# Reading a nanobody interface with an N-acetyltransferase

Target, an N-acetyltransferase from the Terrabacteria group: MGFIAEHNAIRYIDDKTGATLAEVTFPEMAPGVVQIDHTFVDESLRGQGIAGQLLARAANAIEAAGLRATPTCSYAVHWFAKHPERTELLADAEPPTSGSVQTTSGHRR

Starting nanobody, numbered sequentially along the chain: QLQLVESGGGLVQAGGSMRLSCAASRNIDDYVAGWHRQAPGKQRELVAKIVLTVPTYADSVKGRFTISRDNTKNTVYLQMNSLKVEDTAVYYCAARGFGSPETYWGQGTQVTVSS

Computed backbone of the complex, before any changes:
């Protein structure tokens, strides 16, 4: 059992079977920004704090890469709410740039 | 689609206090929420915003205003203390979802501070 860092994921792998028993994914969403969009923990690992360790490792990896994060899965949103010292990592703490291309979807604007 | 409705504005004496509320039509836990204001003849300006649990304030209101949220009620608050005549404005609630450049706005509530 061990954590493995990949380009856009942290995985918790069973060394004997190669099975991924837990993971967090953070694919690129925009230049310099990753979206933390998925957190999975196998039922056999519930109650061991693995999801929190995944998020902590993901946040560290994103910061070390000089990236910002947008948490969109519910676990990641709650994790960042419990760790206000990490709020500077969030892309959403800054207003959108004036050069952002925002196409209205045909609604009131 | 998100709707925001402000309430709590009105007339107040300088030095007084007032609390604004902004009710969201759905859960906004993953939104940046905030308050902006527009005085007559001026541009709309940020007053306060809150990202999850972390607030940020304009210099002109620091120490006097407090933004907070109650996620169980989908509501954002602005507590305004030590009010000044220059705080007179229409106050707008705003919310922007994580990962989105789109900002939703309320219709505004008038705050009038009299001397």

Binding was never measured; every structure and outcome here is a computed prediction.

## The CDR loops and the target's helices and loops

The first mutant, V54L/P101T, was a worse predicted binder than the starting design. In the binder's CDR2, Val54 had rested against the target's helical residues Pro84 and Thr87, while Pro101 in CDR3 only grazed target Gln102. The mutant could not be placed reliably on the target. Leucine may have been too long for valine's niche, but losing proline could also have loosened CDR3.

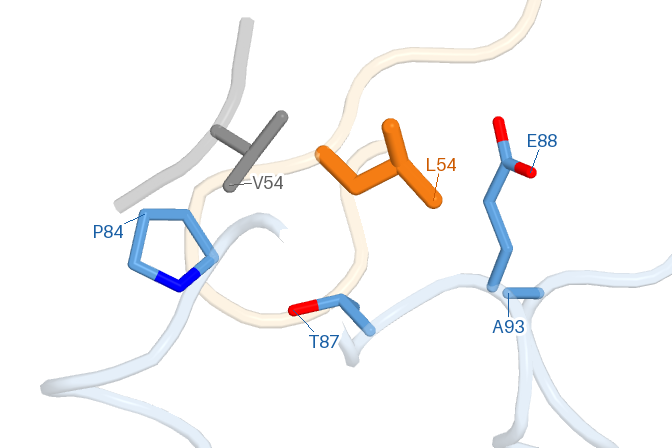
V54L beside target Pro84, Thr87, Glu88 and Ala93, with the old side chain in gray, the new one in orange and target residues in blue. In every panel, a dashed line is a polar contact in that particular model; the text follows the consensus of the predictions, so the two can differ.

For the A33M/V51I mutant, the interface was predicted to bind better than the starting one, and both substitutions were carried forward. In CDR2, Val51 had lain against target Thr87 and Ala93; Ile51 instead met target Leu90, Asp92 and Ala93. The extra carbon plausibly improved hydrophobic packing by reaching that leucine. Position 33 in CDR1 made no lasting target contact as alanine or methionine, although an indirect contribution could not be excluded.

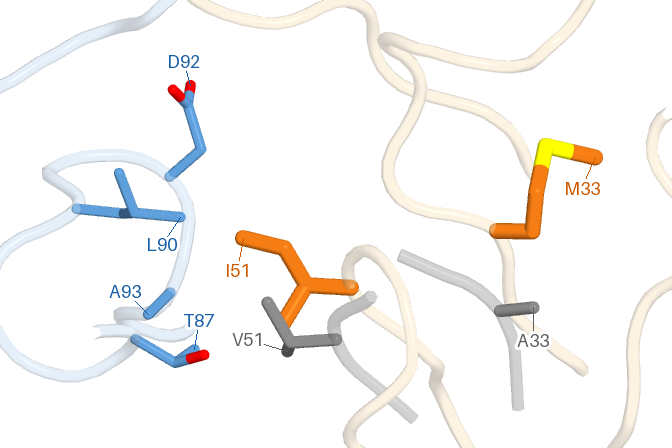
A33M/V51I, with target Thr87, Leu90, Asp92 and Ala93.

Swapped into the best design so far, T103N impaired predicted binding and was dropped. Neither threonine nor asparagine at this CDR3 position held a consistent contact with the target, yet the binder shifted its position. The contacts did not explain the loss.

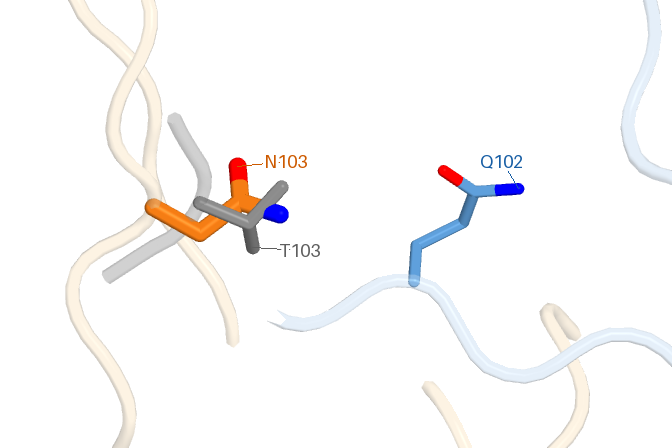
T103N, with target Gln102.

Compared with the best design so far, the V32Y mutant was predicted to bind far more weakly. Val32 in CDR1 had sat against Asp92, in a target loop, and with tyrosine no dependable binding arrangement emerged. A large phenolic ring probably could not fit where the compact valine had been.

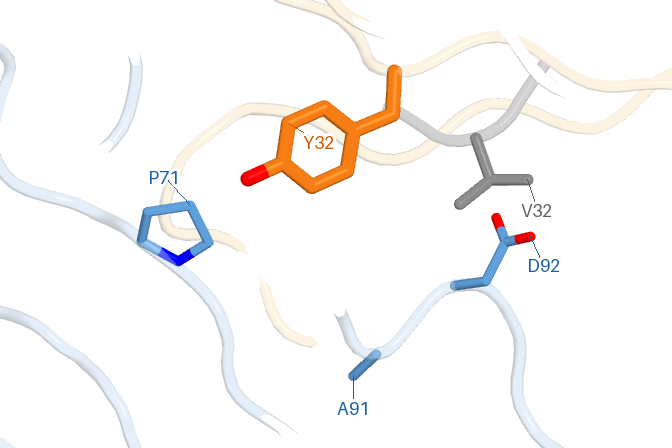
V32Y near target Pro71, Ala91 and Asp92.

V54F was expected to come out far behind the best design so far if tested. It put a rigid aromatic ring where the binder's Val54 had met target Pro84 and Thr87, and the modelled complex became uncertain. Made alone, this substitution gave clearer evidence than the earlier leucine mutant that this helical patch had little room for extra bulk.

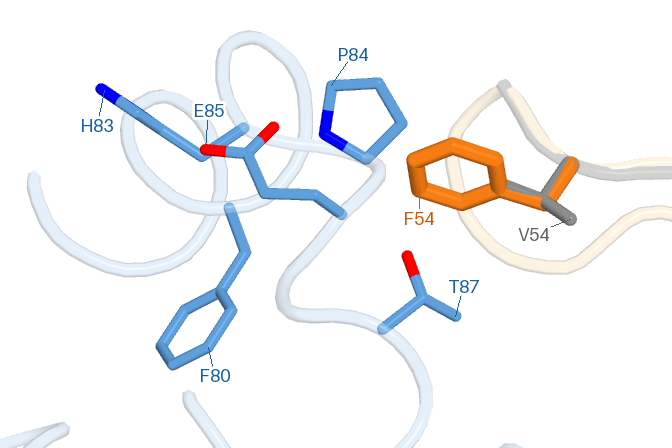
V54F overlaid on the earlier design's pose, near target Phe80, Pro84 and Thr87.

## Around the target's Asp92 loop

Predicted engagement of the target by the G99R/T103K mutant waned sharply against the best design so far. Gly99 in CDR3 had hydrogen-bonded through its backbone to target Asp92; the mutant had no well-defined placement. Positive charge might seem a good match for aspartate, but glycine permits close approaches and backbone angles that other residues resist. Losing that freedom was a plausible cause, though the lysine may have contributed.

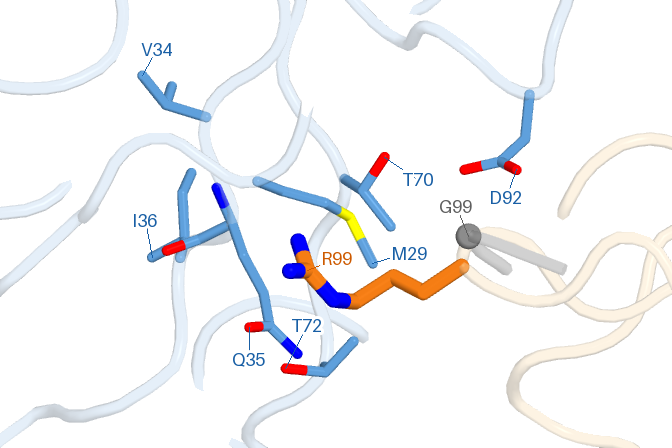
G99R overlaid on the earlier design's pose, near target Met29, Gln35, Thr70 and Asp92.

V32R/K49D gave a far worse predicted binder than the best design so far, with no trustworthy complex. Binder Val32 had touched target Asp92, and Lys49 in CDR2 had donated a hydrogen bond to the backbone of target Ala93. Aspartate could not replace that donor and would bring negative charge toward an acidic loop. Arginine, like tyrosine before it, may have crowded binder position 32.

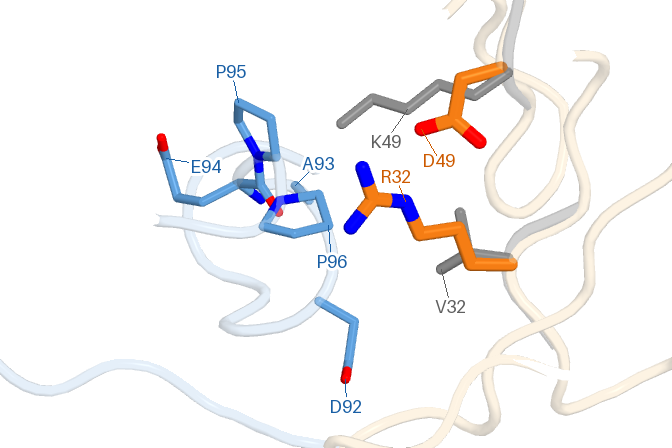
V32R/K49D overlaid on the earlier design's pose, along target Asp92 to Pro96.

For the R96K/G99N mutant, the interface was computed to bind far worse than that of the best design so far. There, Arg96 in CDR3 had formed a salt bridge with target Asp92 and a hydrogen bond to its backbone, alongside the bond from binder Gly99. The mutant's placement was unresolved. Lysine keeps the charge but lacks arginine's flat array of hydrogen-bond donors, while asparagine adds a side chain where there was none. Either could have been responsible.

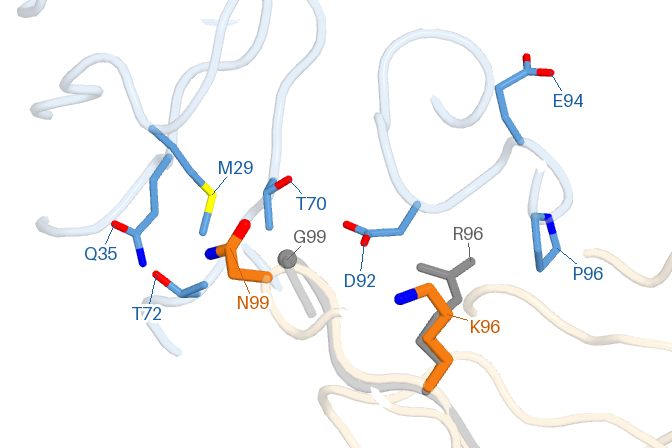
R96K/G99N overlaid on the earlier design's pose, near target Thr70, Asp92, Glu94 and Pro96.

Introduced into the best design so far, F98N severely impaired predicted binding. Phe98 in CDR3 had leaned on Pro71, in a target strand, and on target Asp92. With asparagine, no convincing complex formed in the prediction. Aromatic rings pack well against proline, and a small polar amide probably could not supply the same broad nonpolar surface.

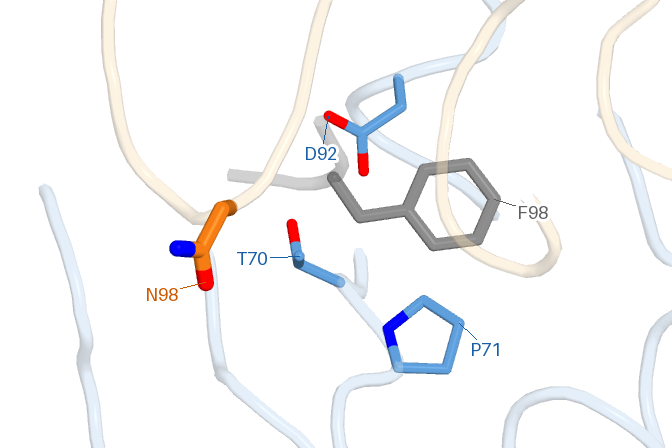
F98N overlaid on the earlier design's pose, beside target Thr70, Pro71 and Asp92.

## CDR2 between the target's helices and loop

Set against the best design so far, the L52F/T103S mutant was predicted to bind more weakly. Leu52 in CDR2 had contacted the target's helical Phe80 and Ala81; phenylalanine kept these and reached target Val77 too. Binder position 103 still had no stable contact.

The binder also moved. Its Leu46 gained contact with target Pro96, and its Lys49 exchanged the backbone of target Ala93 for those of Asp92 and Glu94. Meanwhile, binder Ile51 lost target Leu90, and binder Arg96 lost its hydrogen bond to the target's Asp92 backbone. The gains apparently failed to repay the losses, though neither substitution could be blamed alone.

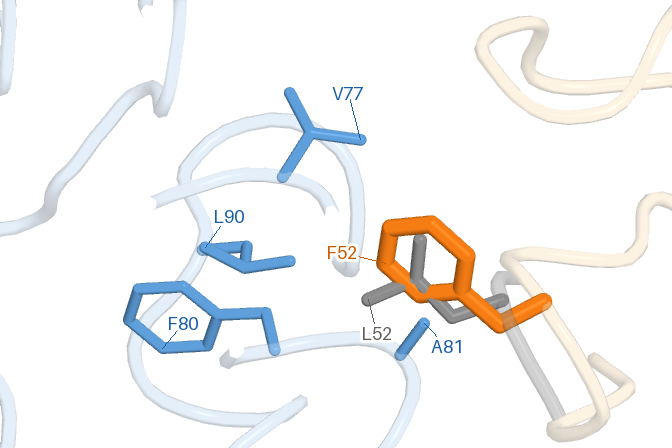
L52F among target Val77, Phe80, Ala81 and Leu90.

In a test, K49V/R96H would be expected to fall far behind the best design so far. It removed both the binder's Lys49, which had bonded to the backbone of target Ala93, and its Arg96, which had gripped target Asp92. No reliable arrangement remained. Valine's side chain cannot hydrogen-bond, and histidine is shorter than arginine and mostly uncharged, so the target loop probably lost polar partners from both CDR2 and CDR3.

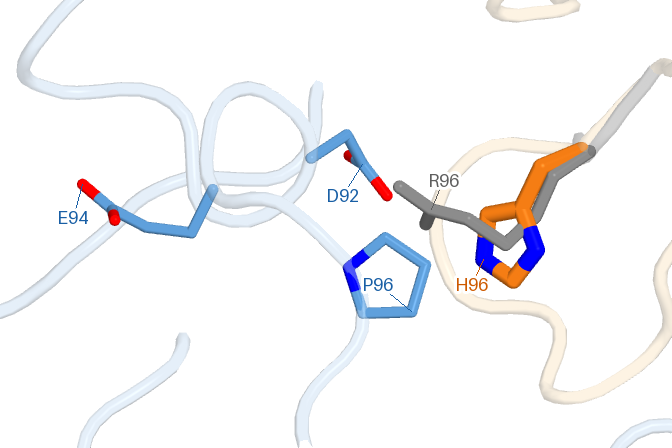
R96H overlaid on the earlier design's pose, near target Asp92, Glu94 and Pro96.

Modelled engagement by the T53K mutant fell steeply relative to the best design so far. Thr53 in CDR2 had only brushed target Ala81 and Pro84, yet lysine left the binder's position in doubt. Such light contacts did not account for so large an effect. A long, charged side chain may have fitted poorly beside the helices or altered the shape of CDR2.

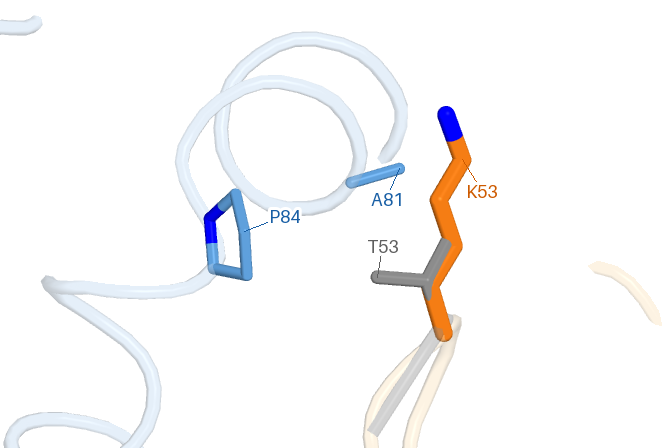
T53K overlaid on the earlier design's pose, beside target Ala81 and Pro84.

I51L gave a better predicted binder than the best design so far and was carried forward. In CDR2, Leu51 retained isoleucine's contacts with target Leu90, Asp92 and Ala93 and added target Thr87, which the original valine had touched. Leucine is the same size as isoleucine but branches farther from the backbone, which may have let it span helix and loop. The binder shifted, losing the close contact of its Val32 with target Asp92 and the hydrogen bond from its Lys49 to target Ala93, so neither interaction appeared indispensable.

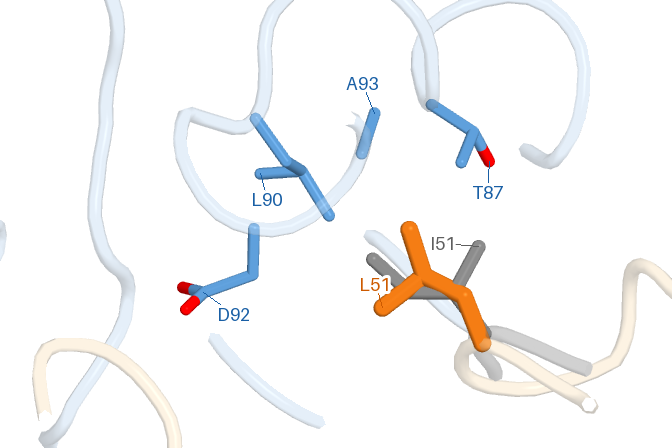
I51L among target Thr87, Leu90, Asp92 and Ala93.

For the V32R/V54M mutant, the interface was predicted to bind far worse than that of the best design so far, which now carried Leu51. Binder Val32 had by then only skimmed target Asp92, while binder Val54 still nestled against target Pro84 and Thr87. The mutant found no clear orientation. The two effects could not be separated, but the result agreed with every earlier enlargement of either valine.

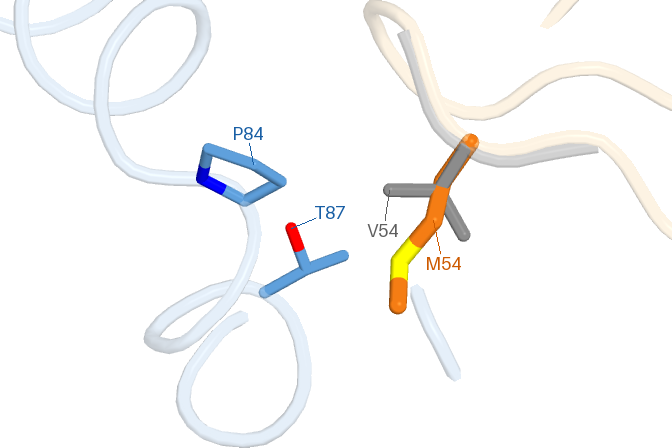
V54M overlaid on the earlier design's pose, beside target Pro84 and Thr87.

## CDR3 between the target's strand and loop

Placed in the best design so far, K49L/G99P greatly impaired computed binding and left the complex poorly defined. Binder Lys49 had retained only a glancing contact with target Ala93, whereas binder Gly99 still hydrogen-bonded to target Asp92. Proline has no backbone amide hydrogen and restricts the chain's geometry, making it the likelier cause, although the loss of lysine was not examined alone.

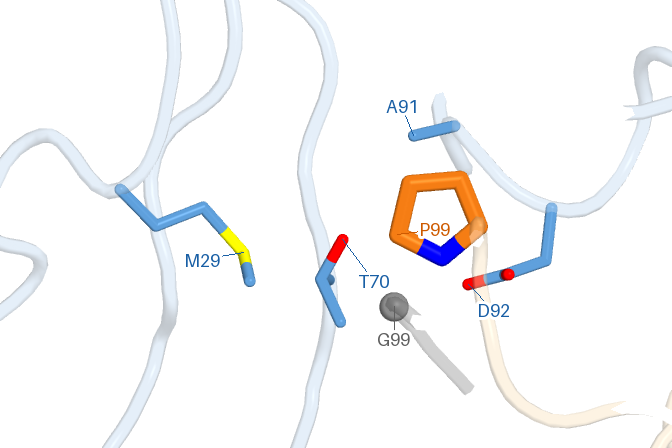
G99P overlaid on the earlier design's pose, near target Met29, Thr70, Ala91 and Asp92.

Next to the best design so far, the F98V/G99A mutant was predicted to bind far more weakly. Binder Phe98 had covered target Pro71 and Asp92, with the neighboring Gly99 bonded to that aspartate; the mutant could not be positioned with confidence. Valine is hydrophobic but lacks the ring's reach, and even alanine's methyl group might have obstructed the backbone's approach. Their separate costs remained unknown.

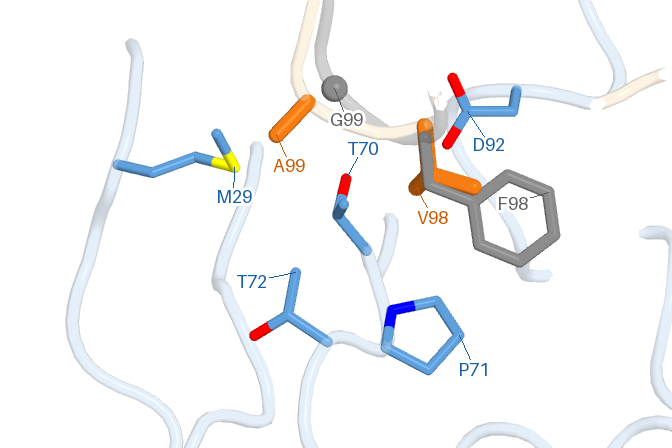
F98V/G99A overlaid on the earlier design's pose, near target Met29, Thr70, Pro71 and Asp92.

D29Y/G99H was expected to trail the best design so far by a wide margin. Asp29 in CDR1 had hydrogen-bonded to His78 on a target helix, and binder Gly99 to target Asp92. No credible binding arrangement was obtained. Tyrosine may have been too large to preserve the first bond, and histidine may have crowded the second.

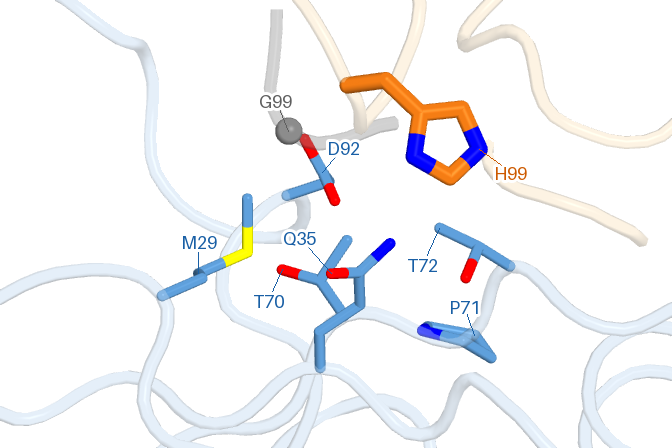
G99H overlaid on the earlier design's pose, near target Met29, Gln35, Thr70 and Asp92.

## The interface as a whole

The best design overall carried A33M/V51L relative to the start. It was predicted to bind far better than the starting nanobody, with moderate confidence in its modelled interface.

Final sequence: QLQLVESGGGLVQAGGSMRLSCAASRNIDDYVMGWHRQAPGKQRELVAKILLTVPTYADSVKGRFTISRDNTKNTVYLQMNSLKVEDTAVYYCAARGFGSPETYWGQGTQVTVSS

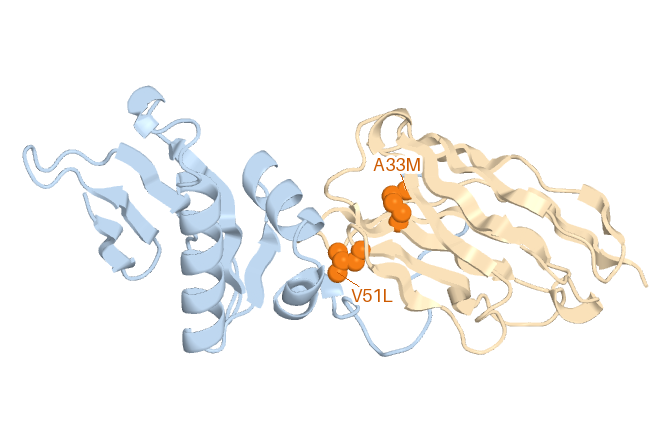
The final complex, with the target in pale blue, the binder in pale orange and the A33M/V51L side chains as orange spheres.

The predictions favored a binder that held target Asp92 with CDR3: arginine at 96 for the salt bridge, phenylalanine at 98 reaching across to target Pro71, and glycine at 99 for the backbone hydrogen bond. The evidence was most direct for Phe98, since Arg96 and Gly99 were only replaced alongside other residues.

In CDR2, they favored aliphatic side chains of particular shapes: leucine at 51 between target Thr87 and the Leu90 to Ala93 loop, leucine at 52 against target Phe80 and Ala81, and compact valine at 54 against target Pro84 and Thr87. Binder Asp29 supplied a polar partner for target His78, while the value of binder Met33 remained unresolved.

The predictions argued against extra bulk at binder positions 32 and 54, any side chain at 99, lysine at 53 and asparagine at 103. They also leaned toward keeping binder Lys49, although its replacements all came in double mutants.